# Side-chain chemistry of a minibinder against an NlpC/P60 protein

A surface made largely of loops mixes nonpolar side chains with exposed backbone and charged groups, and a binder must cover the former without leaving the latter deprived of both water and partners. The site on this NlpC/P60 domain-containing protein from Actinomycetes posed that problem for a 93-residue helical minibinder.

Target sequence: MTAGDLTWPVPDGGWPAWVRDVPYDAARHPLAQTGPIERGANCQRYAYAVVGLFGLEVPPLRSSDLWERGPQVAADELEPLDLVLVNGSAEAYGAHVGVVLGPDAVLHLCAEVGRPAVWGWADLAARERYAVVLGGVRPAGVSPPPDGA

Starting binder sequence: MSEKVREYVKRFFEAKTSEEQIEVLEEALRELSEEEFLEAIREILKEMPPRQYRLLRMLVFFVLQRYEGGSHEEVERIERAVLRVIREMEEAQ

The predicted pose of the binder on its target:
């Protein structure tokens, strides 16, 4: 996979339309009041919405609070649907957040592309601001409501 | 468990790609009762390493997104039931 390539590693046609079309907007972060995701998101809000499709819940945390809360996952133990944190340093503050989809596939929304993209690790490493992989955070499943509730 | 459920679980693990696994689950969803489908999901989870349960979350999501054989309400009920089964298996680990 290359930078800006939206070739999805999981079946084409199953993703909700917004997954490909969210514009980057730094102001639409997890703690901001926001309208529908389709109008824009920062990297964190996008990543949390994506894992939410699969019944996983992430509190509306900034990257440093996300990392501190955990549970943390070592970079060499990342699995699909882990949230990966990358930065220009080992600091969690300001870290970019993406969703792991496969061994060399990270779904993320960044300002450079302006729209969601699937990047490999080499694509991230080519950018100074993403060159350090801190590891990941493994979101928890939510209990769905009882039937008929 | 029924012979049909056992056959679908076997085919799931014999599949070589995620798309083949989705196709097996799509057929199972069409051919099995809801109860039988959930039993198949449970049996698959019993044989998966827990770290791979998240893959099954993804596969089932895409199966249900493509499914045309039921109402929105039926699909949502099945989705909730599958997520509950996966959660219970995660917690039992």

All structures were computer models, and every effect on binding was predicted from them rather than measured. Each variant was made by mutating the best design so far.

## 1. E19Q+R80K+R87H

Binder Glu19 grazed target Pro11, Arg80 met target Pro144 and formed a salt bridge with Asp147, and binder Arg87 hydrogen-bonded to the target's Gly141 backbone. Given these mutations, predicted binding stayed about level, and the starting design was retained.

Lys80 lost the salt bridge, His87 traded the hydrogen bond for contact with target Val142 and Ser143, and binder Leu55 reached target Trp8. New packing may have offset the polar losses.

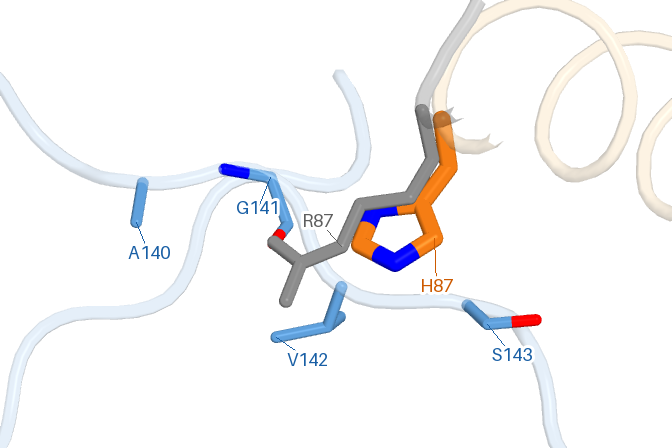
R87H near target Ala140 to Ser143, with the old side chain gray, the new one orange and target residues blue. Throughout, dashed lines are the polar contacts of just the one model drawn; the description keeps to bonds found in a majority of the models.

## 2. E19Q+E79I

Binder Glu19 and Glu79 made only glancing contact with target Pro11 and Leu53, respectively. With both replaced, the variant was predicted to be a poorer binder than the starting design and was dropped.

Neither new residue held a steady contact, and such small contact changes did not explain the decline.

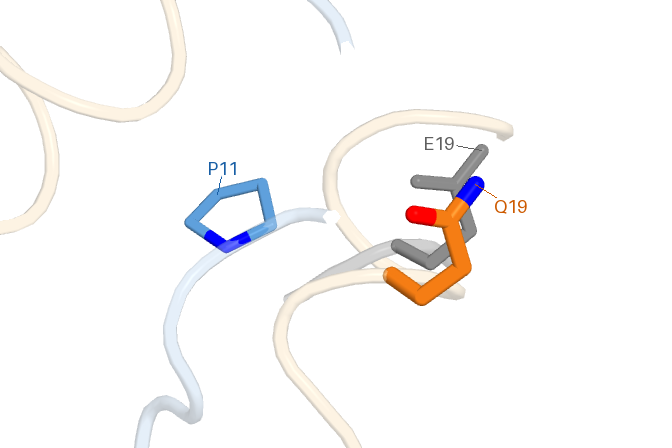
E19Q beside target Pro11.

## 3. S18A+L83F

Binder Ser18 had no lasting target contact, while Leu83 skimmed target Phe54, Gly55 and Pro144. For the binder carrying S18A+L83F, modelled association was favored over the starting design, and both mutations were carried forward.

Phe83 settled against target Phe54 and Gly55, whereas Ala18 only brushed target Thr7. The larger ring plausibly filled space that leucine had left open, although neither mutation was tested alone.

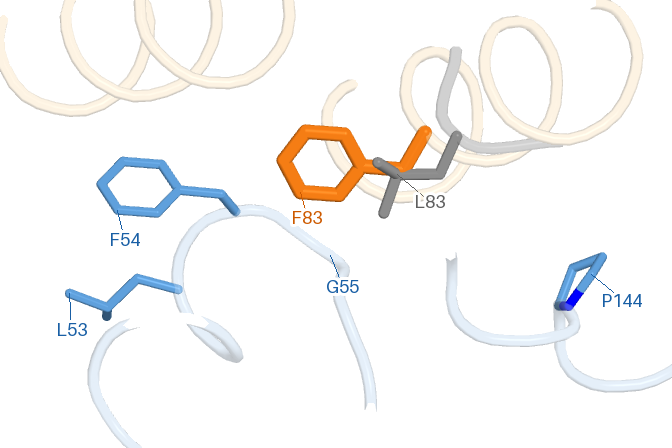
L83F with target Leu53, Phe54, Gly55 and Pro144.

## 4. F13L+R57L+F62Y

Binder Phe13 rested on target Ala3, Arg57 hydrogen-bonded to the backbone of target Phe54 and Gly55, and Phe62 lay among target Val10, Gly14, Trp15 and Phe54. The mutations were predicted to hinder binding severely and were discarded.

No reliable bound arrangement emerged. Leucine cannot supply arginine's side-chain hydrogen bonds, and tyrosine's hydroxyl may have suited the nonpolar patch poorly, but these effects were not separated.

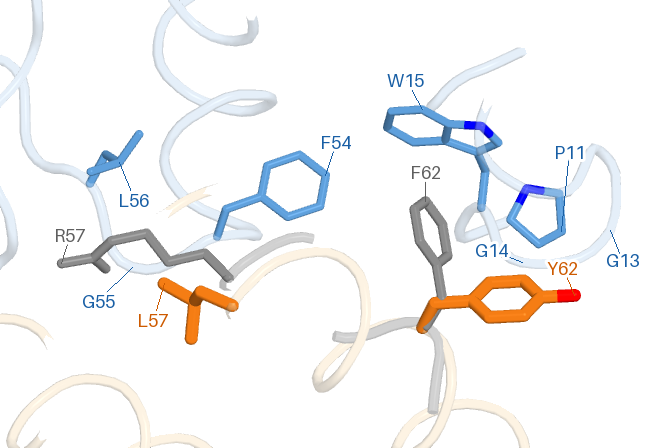
F62Y and R57L laid onto the earlier design's pose, near target Trp15, Phe54 and Gly55.

## 5. Q21F+R54A

Binder Gln21 grazed target Leu6, while Arg54 hydrogen-bonded to the target's Pro80 backbone and lay against its Leu81 and Arg138. Given Q21F+R54A, predicted binding dropped steeply, and the variant was set aside.

The binder could not be placed with confidence. Losing arginine's reach and hydrogen bond was a likely cause, though the bulky Phe21 may have contributed.

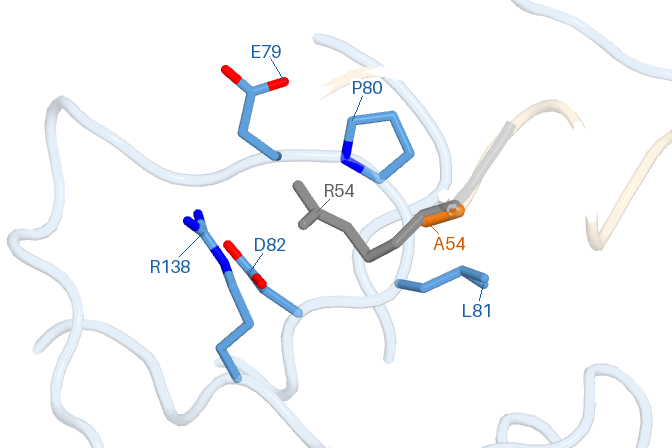
R54A overlaid on the earlier design's pose, with target Glu79 to Asp82 and Arg138.

## 6. Q21M+Q52Y

Binder Gln21 and Gln52 each made marginal contact with target Leu6. The variant was computed to be roughly on par with the best design so far and was not adopted.

Met21 lay against target Met1 and Thr2, Tyr52 also met target Met1, and binder Arg54 gained a salt bridge to target Glu79. Contacts with a presumably mobile chain end may have been worth little.

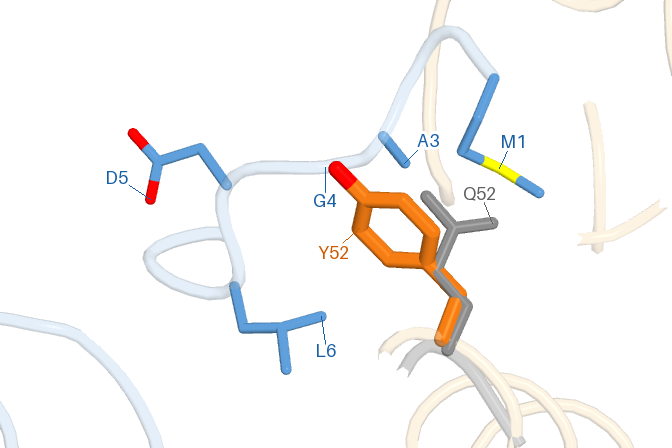
Q52Y near target Met1, Ala3 and Leu6.

## 7. R54M+F62A

Binder Arg54 held the backbone of target Pro80, and Phe62 covered the patch around target Trp15 and Phe54. For the binder carrying R54M+F62A, modelled association was strongly disfavored, and neither mutation was kept.

Modelling yielded no dependable complex. Methionine retains much of arginine's length but not its charge or hydrogen-bond donors, and alanine lacks the ring, so two anchors were probably lost together.

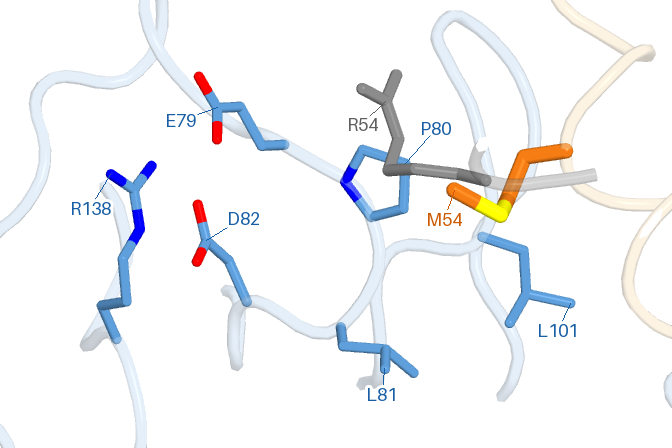
R54M with target Glu79, Pro80, Leu81 and Arg138.

## 8. F13Y+Q21T+R57K+M58D

Binder Phe13 contacted target Ala3, Gln21 skimmed target Leu6, Arg57 bonded to the target's Phe54 and Gly55 backbone, and Met58 nestled among target Trp8, Phe54 and Leu81. Together the mutations were predicted to hinder binding greatly and were rejected.

The binding geometry was left uncertain. Burying aspartate's charge among nonpolar groups seemed the likeliest penalty, although the other mutations could have shared the blame.

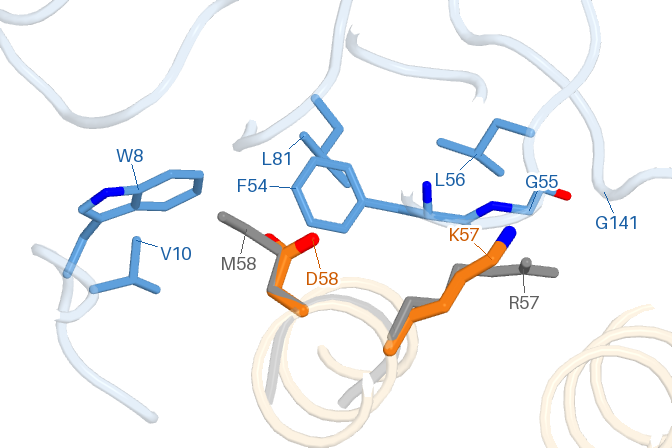
M58D and R57K laid onto the earlier design's pose, near target Trp8, Phe54, Gly55 and Leu81.

## 9. I41M+Q52Y+E79M

Binder Ile41 had no persistent target contact, and binder Gln52 and Glu79 merely brushed target Leu6 and Leu53, respectively. Given these mutations, predicted binding rose, and the variant became the best design so far.

Met41 and Tyr52 made no steady contact, and Met79 still only brushed target Leu53. Binder Arg54 gained a salt bridge with target Glu79, but that had also appeared in variant 6 without a net benefit. The contacts left the gain unexplained.

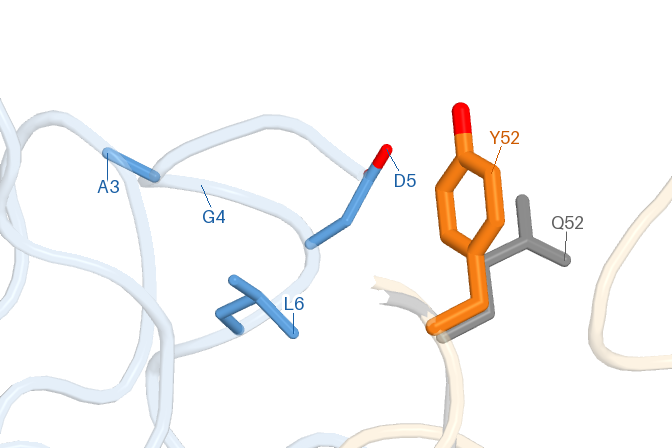
Q52Y with target Ala3 to Leu6.

## 10. L55Y+F61L+R66M+R87Q

Binder Leu55 rested on target Pro80, and Phe61 on target Pro16, Leu53 and Phe54. Binder Arg66 grazed target Pro11, while Arg87 hydrogen-bonded to target Gly141 and Ser143. The variant was predicted to be a far poorer binder than the best design so far and was dropped.

Leu61 no longer reached target Pro16, and Gln87 kept the bond to target Gly141 but lost that to Ser143. These losses may have outweighed new contacts of Tyr55 with target Trp8 and Pro9, Met66 with target Gly13 and Gly14, and binder Gln65 with target Pro16.

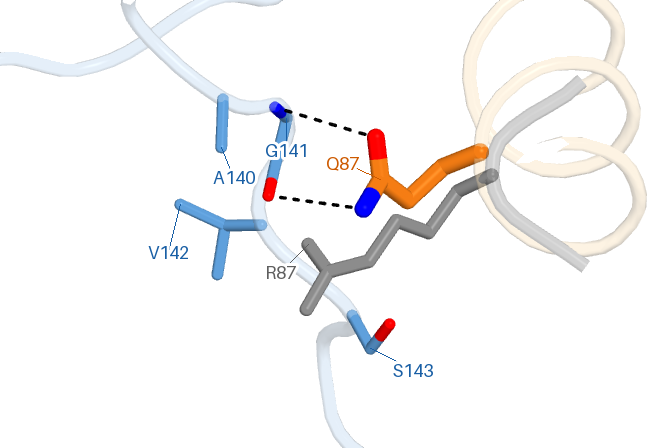
R87Q beside target Ala140 to Ser143.

## 11. F13L+K16E+L55I+L59M

Binder Leu55 lay against target Pro80, while binder Phe13, Lys16 and Leu59 had no stable target contacts at this stage. With these mutations, modelled association was favored over the best design so far, and all were carried forward.

Ile55 engaged target Leu6 and Trp8, and binder Met59, Ala18 and Ile22 also closed around that tryptophan. Binder Met58 added target Pro80, while Leu13 and Glu16 just reached target Met1. Enclosing the indole ring in nonpolar side chains plausibly drove the gain, though no single mutation could be credited.

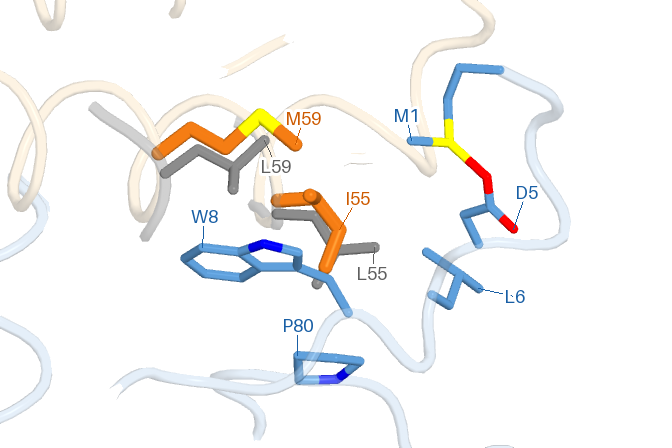
L55I and L59M with target Leu6, Trp8 and Pro80.

## 12. T17I+F62M

Binder Thr17 lightly touched target Met1, and Phe62 spanned target Val10, Pro11, Gly14, Trp15 and Phe54. T17I+F62M was predicted to hinder binding severely and was discarded.

Met62 retained only target Pro11, Ile17 had no steady partner, and binder Ile22 lost target Trp8. Contacts gained elsewhere with target Pro9 and Trp15 evidently did not compensate, suggesting that a flexible chain could not replace the broad ring.

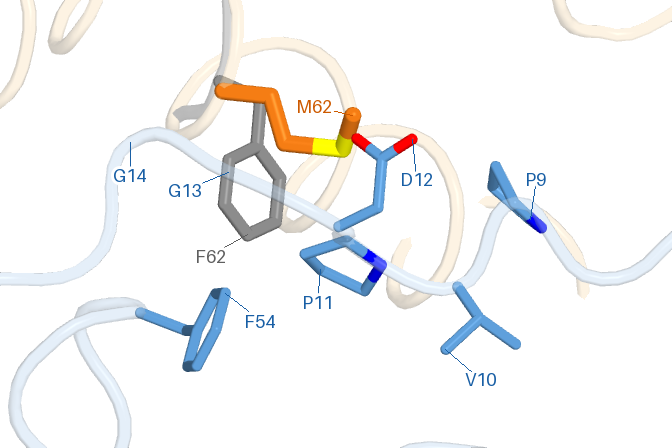
F62M near target Val10, Pro11, Gly14 and Phe54.

## 13. R51L+R80Y

Binder Arg51 skimmed target Ala3, Leu6 and Glu79, while binder Arg80 by now had no lasting contact. Given R51L+R80Y, predicted binding dropped, and the pair was not kept.

Leu51 pressed against target Glu79, and Tyr80 grazed target Pro144. Replacing a positive charge with hydrocarbon beside a carboxylate may have been unfavorable.

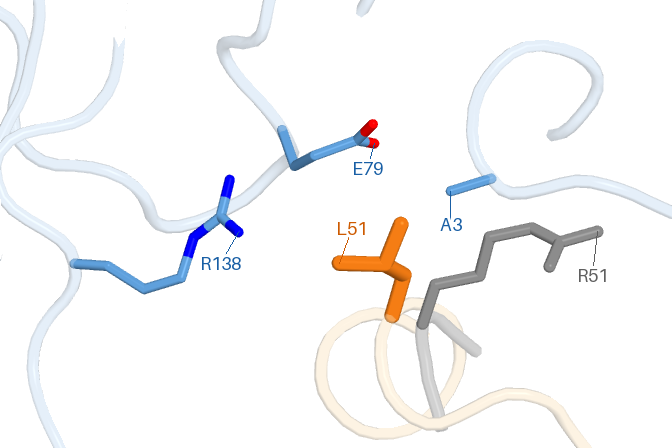
R51L with target Ala3, Glu79 and Arg138.

## 14. T17V+I55F+M59K

Binder Thr17 brushed target Met1, Ile55 contacted target Leu6 and Trp8, and Met59 leaned on the same tryptophan. The variant was computed to be a poorer binder than the best design so far and was set aside.

Phe55 met target Thr7 and Pro80 instead, and Lys59 hydrogen-bonded to the backbone of target Leu6, a residue that binder Gln21 and, faintly, Val17 also touched. Binder Met58 lost target Pro80, and Phe62 lost target Val10. Looser packing around target Trp8 probably cost more than the new bond returned.

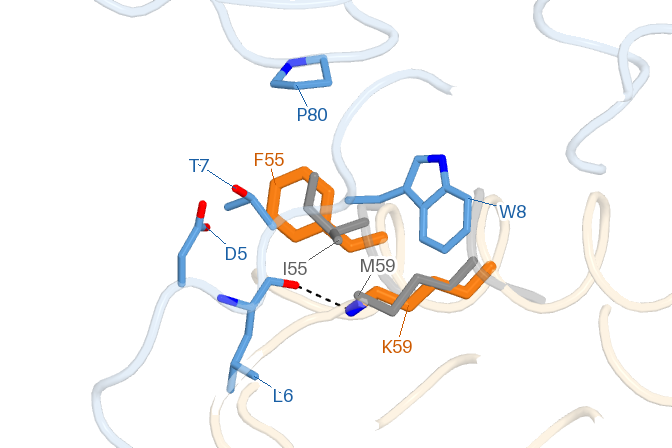
I55F and M59K near target Leu6, Thr7, Trp8 and Pro80.

## 15. E19D+R51Y+R57I+R80S

Binder Arg57 bonded to the backbone of target Phe54 and Gly55. Binder Glu19 grazed target Pro9, Arg51 skimmed target Ala3, Leu6 and Glu79, and Arg80 lacked a steady partner. For this variant, modelled association was strongly disfavored, and the best design so far was retained.

The binder shifted. Ile57 touched target Phe54 without hydrogen bonding, Tyr51 met target Glu79, and Asp19 and Ser80 held no stable contacts. Binder Arg54 lost its bond to target Pro80, and Arg87 its packing against target Gly141. Removing the Arg57 bonds may have unsettled these other anchors.

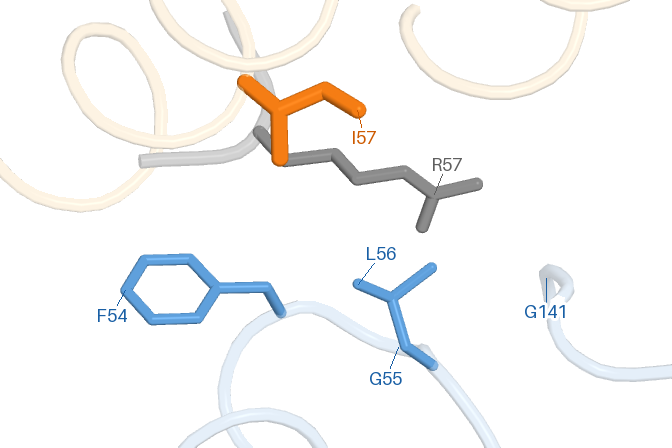
R57I with target Phe54, Gly55, Leu56 and Gly141.

## 16. R54Q+F61E

Binder Arg54 formed a salt bridge with target Glu79 and a hydrogen bond to Pro80, while binder Phe61 covered target Pro16, Leu53 and Phe54. R54Q+F61E was predicted to hinder binding greatly and was rejected.

No trustworthy placement was found. Glutamine cannot form a salt bridge, and glutamate would bring charge onto a nonpolar patch, so either could have been responsible.

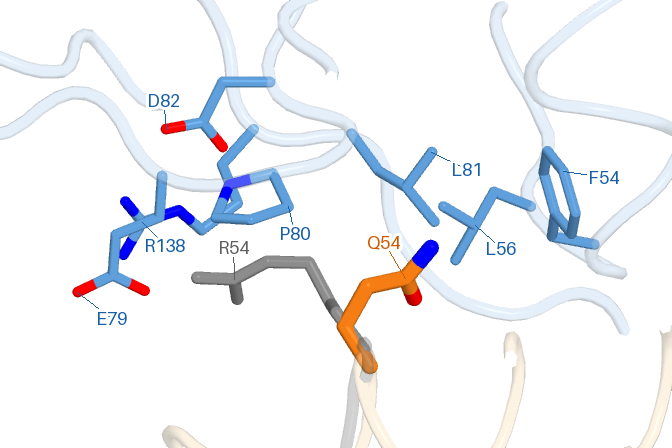
R54Q overlaid on the earlier design's pose, near target Glu79, Pro80 and Arg138.

## The final design and what the target favors

Variant 11 was the best overall, combining S18A+L83F, I41M+Q52Y+E79M and F13L+K16E+L55I+L59M. It was predicted to bind far better than the start, with a confidently modelled interface.

Final binder sequence: MSEKVREYVKRFLEAETAEEQIEVLEEALRELSEEEFLEAMREILKEMPPRYYRILRMMVFFVLQRYEGGSHEEVERIMRAVFRVIREMEEAQ

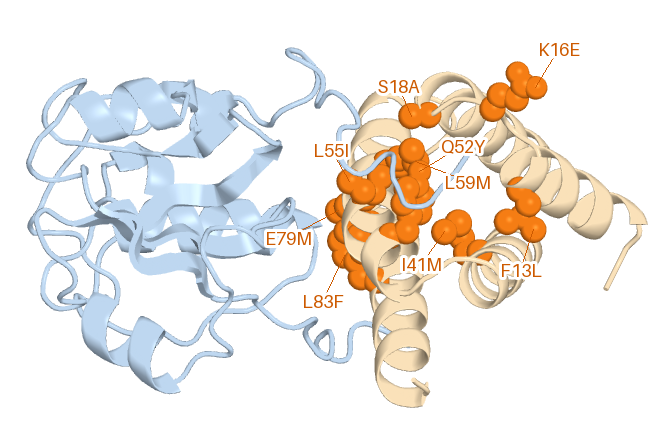
The final complex, with the target pale blue, the binder pale orange and side chains differing from the start as orange spheres.

The predictions favored a nonpolar core centred on the binder's fourth helix. Phenylalanines at binder positions 61, 62 and 83 surrounded target Phe54 and covered the neighboring loops. Binder Met58 linked that patch to target Trp8, which was enclosed by the aliphatic side chains of binder Ala18, Ile22, Ile55 and Met59.

Around this core, the predictions favored arginines able to reach exposed backbone: binder Arg54 to target Pro80, with a salt bridge to target Glu79; Arg57 to target Phe54 and Gly55; and Arg87 to target Gly141 and Val142, although a variant with histidine there fared about as well as its parent.

They disfavored variants that replaced binder Arg54 or Arg57, altered the rings at 61 or 62, or put charge at 58, 59 or 61 or an aromatic ring at 55. Added contacts alone did not ensure better predicted binding. Because mutations always came in groups, these preferences for individual positions remained inferences.